Designing a minibinder against a Bacteroidales mobilization protein

The target is a mobilization protein from Bacteroidales, or possibly one domain of it. Its sequence is: MNIQQDNSKQNARTRHIDIRLTQKEYEAIVEKAAECGLTLSNYGRRLLQNHHPNKRLSDKEVQGLNSLSDARADLIRIQNVLKSKPDEIKKRYFRDEDYMRAWIEAVNRLIVRWGQIRDSINQI

The binder is a 72-residue miniprotein that starts as: SEEELFKELKRIGDKLNEVILEVFEARDPEKAEEFLEFVKKKKEEGGGEDPLDYANALLEILDFADKIKKEL

Folding the sequences together gives this model.
Amino acid sequence: MNIQQDNSKQNARTRHIDIRLTQKEYEAIVEKAAECGLTLSNYGRRLLQNHHPNKRLSDKEVQGLNSLSDARADLIRIQNVLKSKPDEIKKRYFRDEDYMRAWIEAVNRLIVRWGQIRDSINQI
Amino acid sequence: SEEELFKELKRIGDKLNEVILEVFEARDPEKAEEFLEFVKKKKEEGGGEDPLDYANALLEILDFADKIKKEL
Repeated sequence: MNIQQDNSKQNARTRHIDIRLTQKEYEAIVEKAAECGLTLSNYGRRLLQNHHPNKRLSDKEVQGLNSLSDARADLIRIQNVLKSKPDEIKKRYFRDEDYMRAWIEAVNRLIVRWGQIRDSINQI
Repeated sequence: SEEELFKELKRIGDKLNEVILEVFEARDPEKAEEFLEFVKKKKEEGGGEDPLDYANALLEILDFADKIKKEL
């Protein structure tokens, strides 16, 4: 059985939430509300009603984020070969097909790892 | 050819940026905005015309993502 409210007194906003903010946080929220054409109160209420705050990271998500360092280290290792070289020599490396393929493969591994984190978060 | 490989690197790098953005947006929309602004800044700095410049820009984007990740 569905109960519907059709009394205007029952729809009155009589409750409040007190939220303490730093000055920087307050200024950012005021700016965002103004960009949306909303009062601060309306902006805040819409966020509370419709926004889903992020959960604590699951163990899988933490493990995935920590493993990002391994893939990033691979890219850094490849770039470290170039770090001390003149720009002309760096340009030759990036015109080398085998070197560019190594970069493409490393980026693809990063896509796979971040995609796994995304899938864990989105609960497909 | 170098030209075709560069197109492939750009396509794959853009996909990486999209995935990273989606992860941050799900966890912290404000950090996602910071990441998106950083990526836009790197594209405006001309990081899309030369393979070396694009690769360096991508590394900077990953460094920024790692910084934001540590704040989660």

The site is mostly helical. The binder's first helix lies along the target's Ile104, Val107, Ile111 and Trp114, while its third helix faces the target's Arg72, Gln79, Phe94 and Trp103. None of these binders has been made or tested, so every structure and outcome is computed. Each round alters the current lead, initially the starting design, and is compared with it.

Round 1. Does L16V improve predicted binding to the target?

Result: No, it makes it far worse. Binder Leu16, in the first helix, rests against the target's Val107, Leu110 and Ile111, whereas the valine variant cannot be placed reliably. Valine is shorter and less suited to helices, so it probably fills this hydrophobic patch poorly.

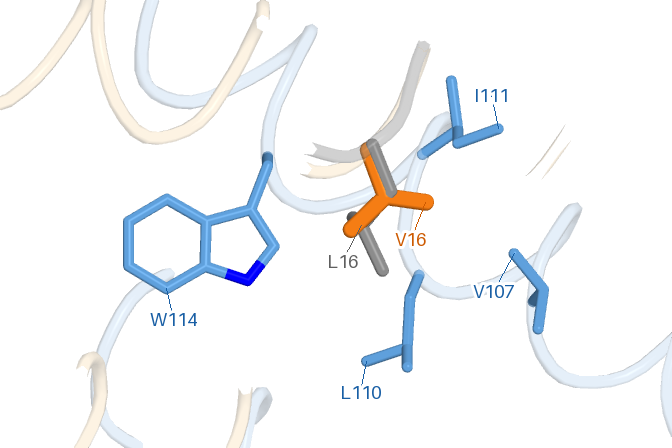
L16V, laid onto the earlier design's pose near target Val107, Leu110, Ile111 and Trp114, with the old side chain gray, the new one orange and target residues blue. In every panel, a dashed line is a polar contact in that particular model; some don't hold up in repeat predictions, and the text doesn't count them.

Round 2. Might the D50I and L58V variant be expected to bind more poorly?

Result: Yes, much poorer binding is expected. Binder loop residue 50 goes from no lasting contact to grazing target Lys91, and third-helix residue 58 loses its faint touch on target Val107. Such small differences do not explain the drop, and neither change can be singled out.

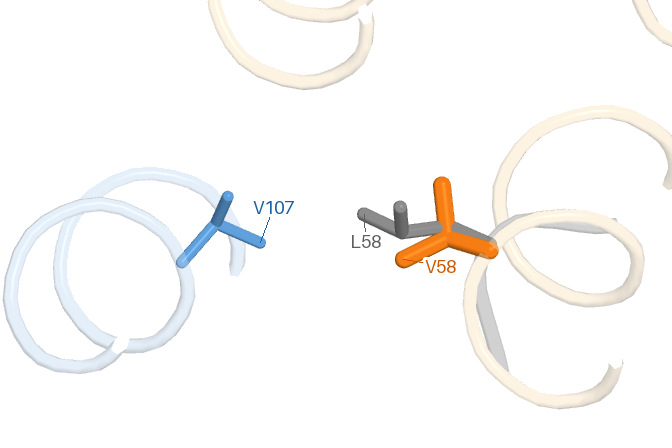
L58V beside target Val107.

Round 3. Predict the direction in which L62F shifts affinity.

Result: Neither direction; affinity is likely about unchanged. Binder Leu62, in the third helix, meets target Arg72 and Leu110, and phenylalanine keeps only Leu110. Binder Leu16 and Lys69 now reach target Trp114, so gains may offset the loss. The starting design remains the current lead.

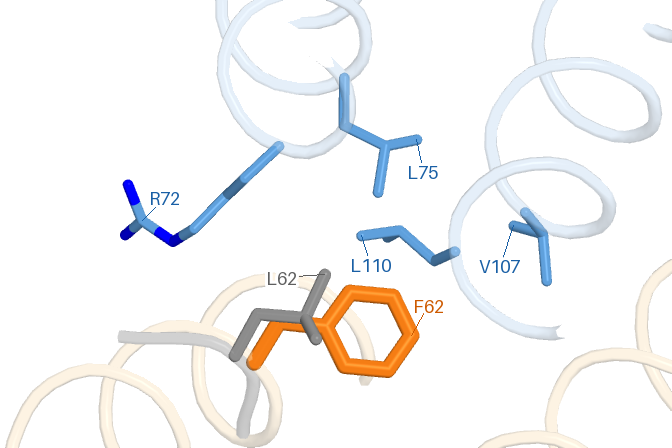
L62F among target Arg72, Leu75, Val107 and Leu110.

Round 4. Do E8W and D50E together improve predicted binding?

Result: No, they make it worse. Binder residue 8, in the first helix, lies against target Ile104 as either glutamate or tryptophan, so the large ring finds no new partner. Binder Glu50 only brushes target Lys91. The contacts leave the decline unexplained.

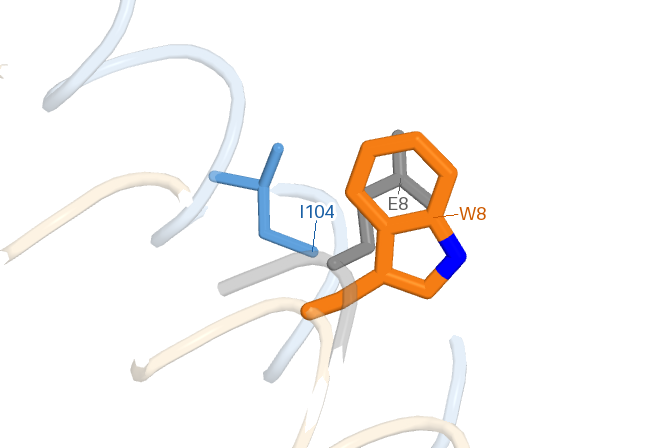
E8W beside target Ile104.

Round 5. Might the E8D and R27E variant be expected to bind more poorly?

Result: Yes, far poorer binding is expected, and no dependable pose emerges. Binder Glu8 had touched target Ile104. Binder Arg27, at the end of the first helix, had hydrogen-bonded to target Asn54 and Lys55 and leaned on Leu57 and Ile121. Reversing its charge near target Glu61 could be costly, though shortening residue 8 may also contribute.

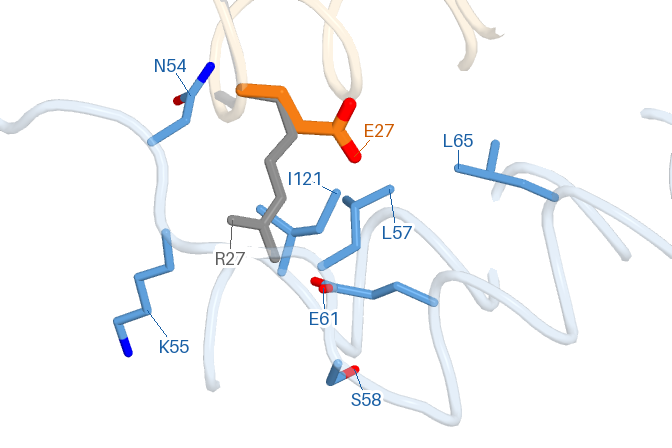
R27E, laid onto the earlier design's pose near target Asn54, Lys55, Leu57, Glu61 and Ile121.

Round 6. Predict the direction in which A55I and D66G shift affinity.

Result: Downward; affinity likely drops sharply, and the binder's placement becomes uncertain. In its third helix, Ala55 had nestled against target Phe94 and Trp103, and Asp66 had skimmed target Arg72. Isoleucine may crowd the aromatic rings, glycine may loosen the helix, or both.

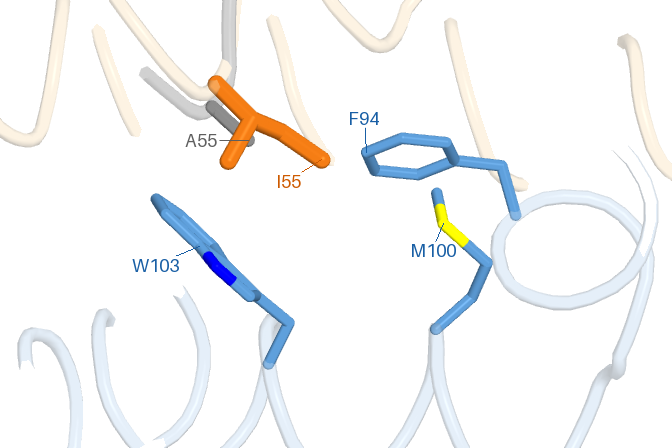
A55I near target Phe94, Met100 and Trp103.

Round 7. Does A55M alone improve predicted binding?

Result: No, it makes it far worse. The binder adopts a different pose, in which Met55 leaves target Phe94 and lies against Trp103, Ala106, Val107 and Leu110. The long side chain seems not to fit where alanine sat, and its new contacts do not compensate.

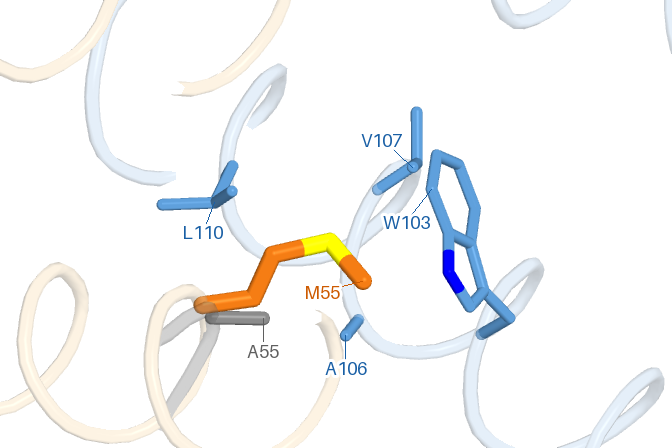
A55M, with the old binder laid onto the new pose, near target Trp103, Ala106, Val107 and Leu110.

Round 8. Might the D66M variant be expected to bind more poorly?

Result: No; it should bind better. Where binder Asp66 hardly reached target Arg72, methionine settles against both Arg72 and Leu68, plausibly because its flexible, nonpolar chain suits leucine and the hydrocarbon stem of arginine. Binder Leu16 and Ala65 gain contact with target Trp114, and binder Arg27 hydrogen-bonds to the backbone of target Arg56, though binder Glu2 loses its salt bridge to target Arg95. This variant becomes the current lead.

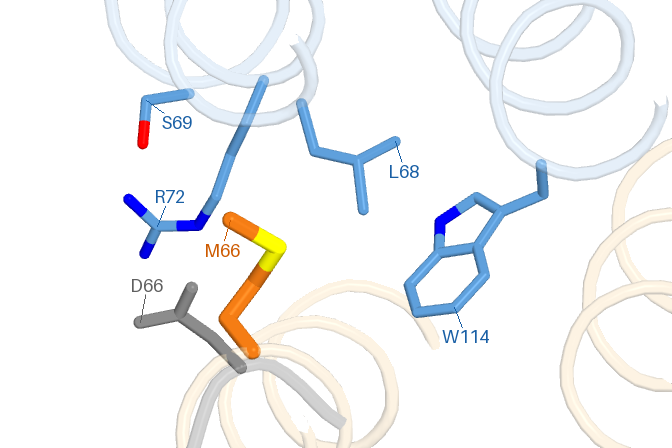
D66M among target Leu68, Ser69, Arg72 and Trp114.

Round 9. Predict the direction in which L59N shifts affinity.

Result: Downward; affinity likely drops. Binder Leu59, in the third helix, touches target Leu75, Gln79 and Trp103. Asparagine adds a hydrogen bond to Gln79 but gives up Leu75, and binder Leu16 and Ala65 slip off target Trp114. In this background, the polar gain apparently fails to repay the lost packing.

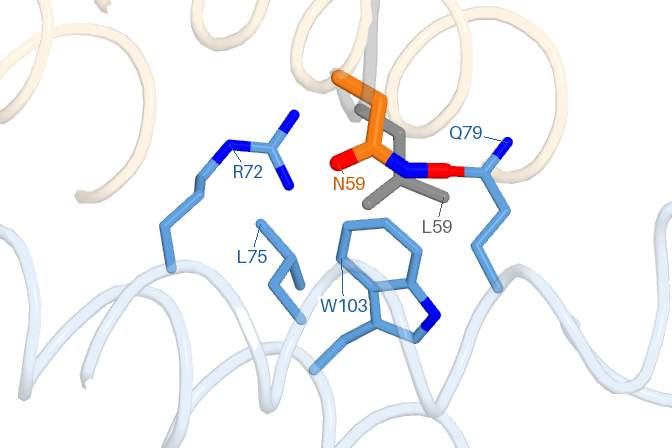
L59N among target Arg72, Leu75, Gln79 and Trp103.

Round 10. Does M66E improve predicted binding?

Result: No, it makes it far worse. Binder Met66 covered target Leu68 and Arg72, but glutamate holds neither, despite the arginine's opposite charge. Binder Arg27 also loses its links to target Arg56 and Glu61. Nonpolar packing seems more useful here than charge, so the current lead keeps Met66.

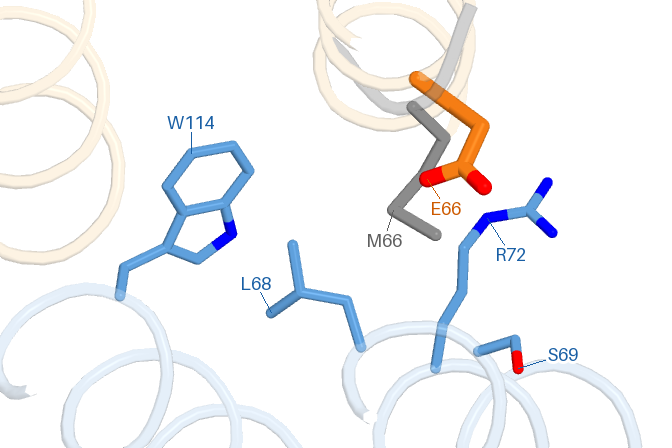
M66E near target Leu68, Ser69, Arg72 and Trp114.

Round 11. Might the I20Y and R27N variant be expected to bind more poorly?

Result: Yes, much poorer binding is expected, with no trustworthy pose. Binder Ile20, in the first helix, had rested on target Trp114, while binder Arg27 had gripped the loop from target Asn54 to Leu57 and paired with Glu61. Tyrosine may be too bulky or asparagine too short; the round cannot tell these apart.

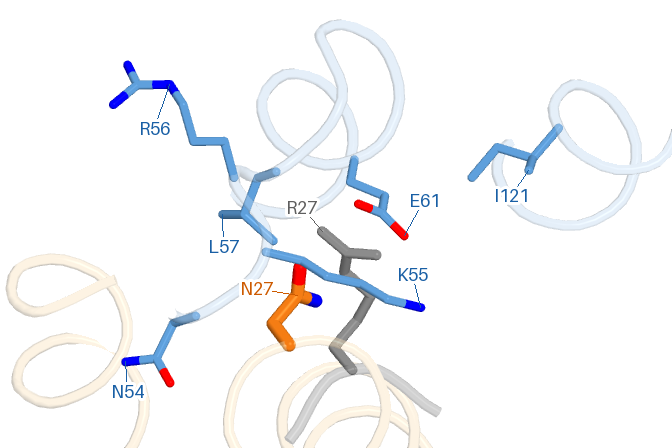
R27N near target Asn54, Lys55, Arg56, Leu57, Glu61 and Ile121.

Round 12. Predict the direction in which I12K and A55V shift affinity.

Result: Neither direction; affinity likely stays similar. Binder Ile12, in the first helix, touches target Ile104 and Val107. Lysine leaves Ile104, reaches Ile111 and hydrogen-bonds to Asn108. Binder Val55 keeps alanine's partners, target Phe94 and Trp103. The changes may each be neutral or may cancel, and neither is kept from this round.

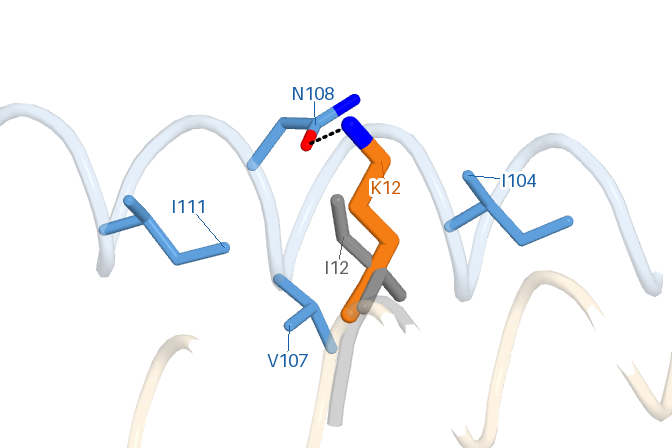
I12K among target Ile104, Val107, Asn108 and Ile111.

Round 13. Do I12K and L59N together improve predicted binding?

Result: Yes. Binder Lys12 trades isoleucine's contacts with target Ile104 and Val107 for packing on Ile111 and a hydrogen bond to Asn108. Binder Asn59 gives up target Leu75 but keeps Trp103 and hydrogen-bonds to Gln79 and now Arg72 as well. Because L59N alone fared worse, Lys12 appears to make the difference in this background, perhaps by seating the binder so that asparagine can reach Arg72. Both changes join Met66 in the current lead.

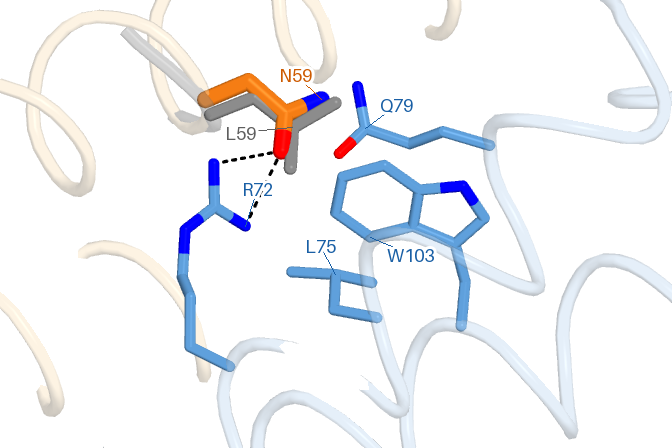
L59N near target Arg72, Leu75, Gln79 and Trp103.

Round 14. Might the A55L and L72Q variant be expected to bind more poorly?

Result: Yes, far poorer binding is expected. Binder Leu55 keeps target Trp103 but loses Phe94, again suggesting limited room. At the binder's tail, Leu72 had touched target Leu65, while polar glutamine finds no stable partner. Binder Phe24 also leaves target Trp114. Either change could be responsible.

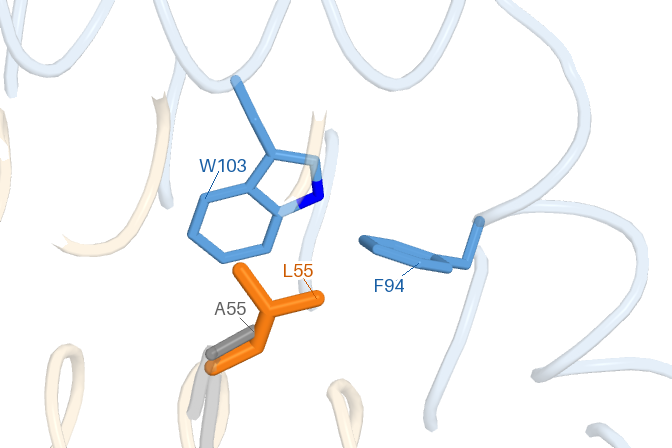
A55L beside target Phe94 and Trp103.

Round 15. Predict the direction in which A26S and A55V shift affinity.

Result: Downward; affinity likely falls steeply, and the pose changes. Binder residue 26, in the first helix, trades packing on target Ile121 for a glancing touch on Glu61. Binder residue 55 moves from target Phe94 and Trp103 to Ala106. Valine was accommodated in round 12, so the polar serine or the altered background may matter.

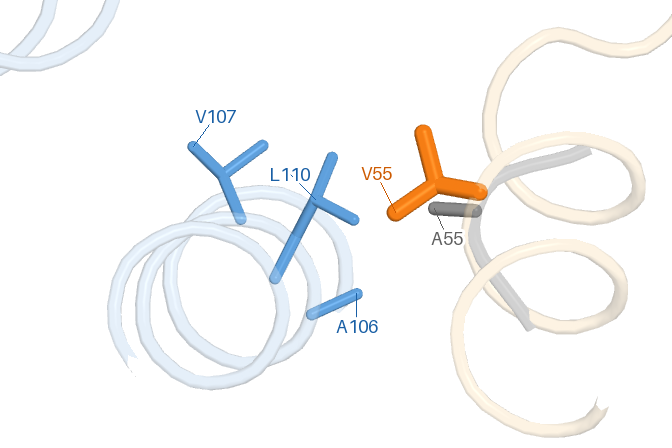
A55V, with the old binder laid onto the new pose, near target Ala106, Val107 and Leu110.

Round 16. Do R27I and M66E together improve predicted binding?

Result: No, they are roughly neutral. Binder Ile27 loses arginine's salt bridge to target Glu61 but still meets Leu57 and Ile121, and its backbone hydrogen-bonds to that of target Lys55. Binder Glu66 loses target Leu68 but retains Arg72, unlike in round 10. Packing at residue 27 may matter more than charge, and glutamate's cost at 66 seems to depend on context. The current lead stands.

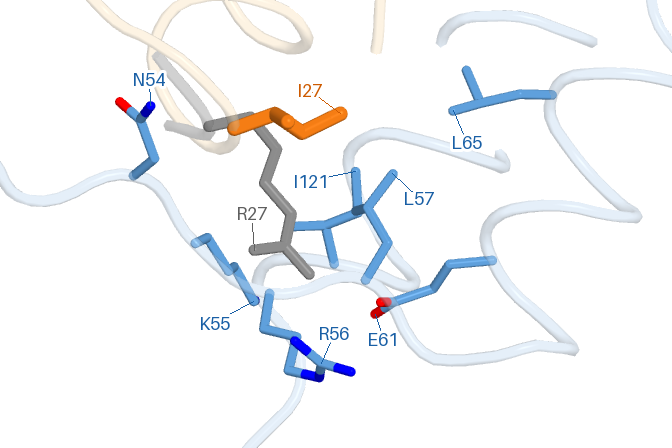
R27I near target Lys55, Arg56, Leu57, Glu61 and Ile121.

Round 17. Might the D28T variant be expected to bind more poorly?

Result: Yes, much poorer binding is expected. Binder Asp28, in the loop after the first helix, only grazes target Asn54, and threonine loses even that. Farther away, binder Asn59 lets go of target Arg72 and Trp103. The local contact cannot explain so large a drop; aspartate may help shape the loop that positions the helices.

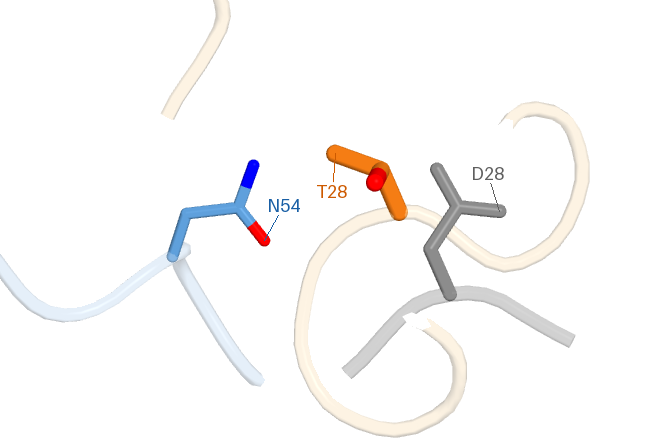
D28T beside target Asn54.

Round 18. Predict the direction in which D63Q and L72V shift affinity.

Result: Downward; affinity likely drops. Binder Asp63, in the third helix, forms a salt bridge with target Arg72, which neutral glutamine scarcely touches. Binder Val72 loses leucine's contact with target Leu65 and merely brushes Asn54. Either loss could account for the decline.

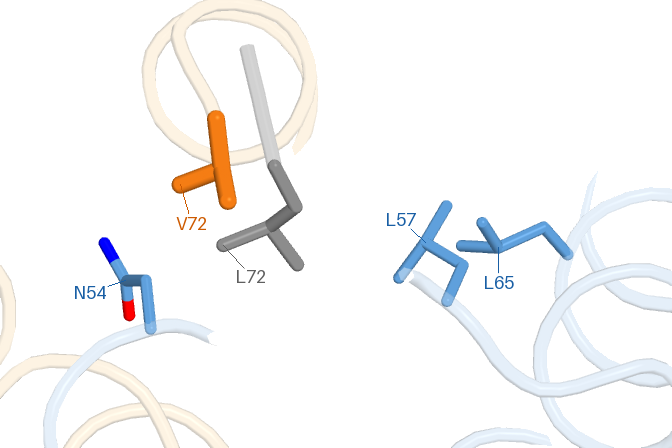
L72V near target Asn54, Leu57 and Leu65.

The best design overall comes from round 13 and carries I12K, L59N and D66M. It has a confidently modelled interface and is predicted to bind far better than the starting design. Its sequence is: SEEELFKELKRKGDKLNEVILEVFEARDPEKAEEFLEFVKKKKEEGGGEDPLDYANALNEILDFAMKIKKEL

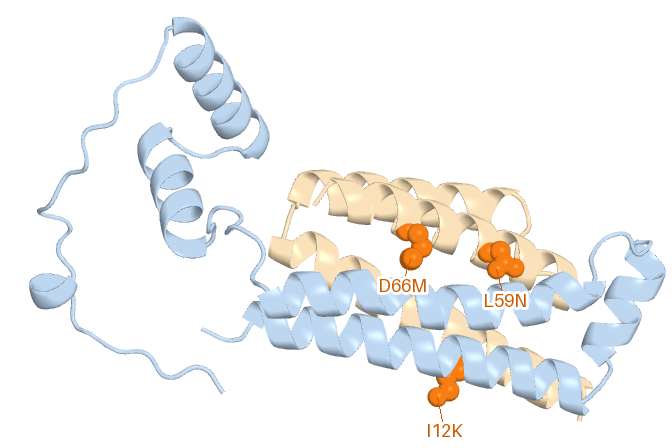
The whole final complex, with the target pale blue, the binder pale orange and side chains that differ from the start as orange spheres.

For this target, the predictions favor a hydrophobic face on the binder's first helix, with full-length Leu16 against target Val107, Leu110 and Ile111, and binder Val19, Ile20, Val23 and Phe24 around target Trp114. At that helix's end, binder residue 27 appears to need enough hydrocarbon to meet target Leu57 and Ile121, as arginine or isoleucine provides.

On the third helix, they favor a small residue at binder position 55, alanine being safest against target Phe94 and Trp103, and methionine at binder position 66 to cover target Leu68 and Arg72. Polar side chains suit places where they find partners: binder Lys12 with target Asn108, binder Asp63 with target Arg72, and binder Asn59 with target Arg72 and Gln79, though Asn59 is favored only alongside Lys12.

The predictions argue against shortening binder Leu16, putting bulky side chains at binder position 55 or swapping binder Asp28 for threonine. On evidence from paired changes alone, they also discourage glutamate or asparagine at binder position 27 and replacing the binder's terminal Leu72.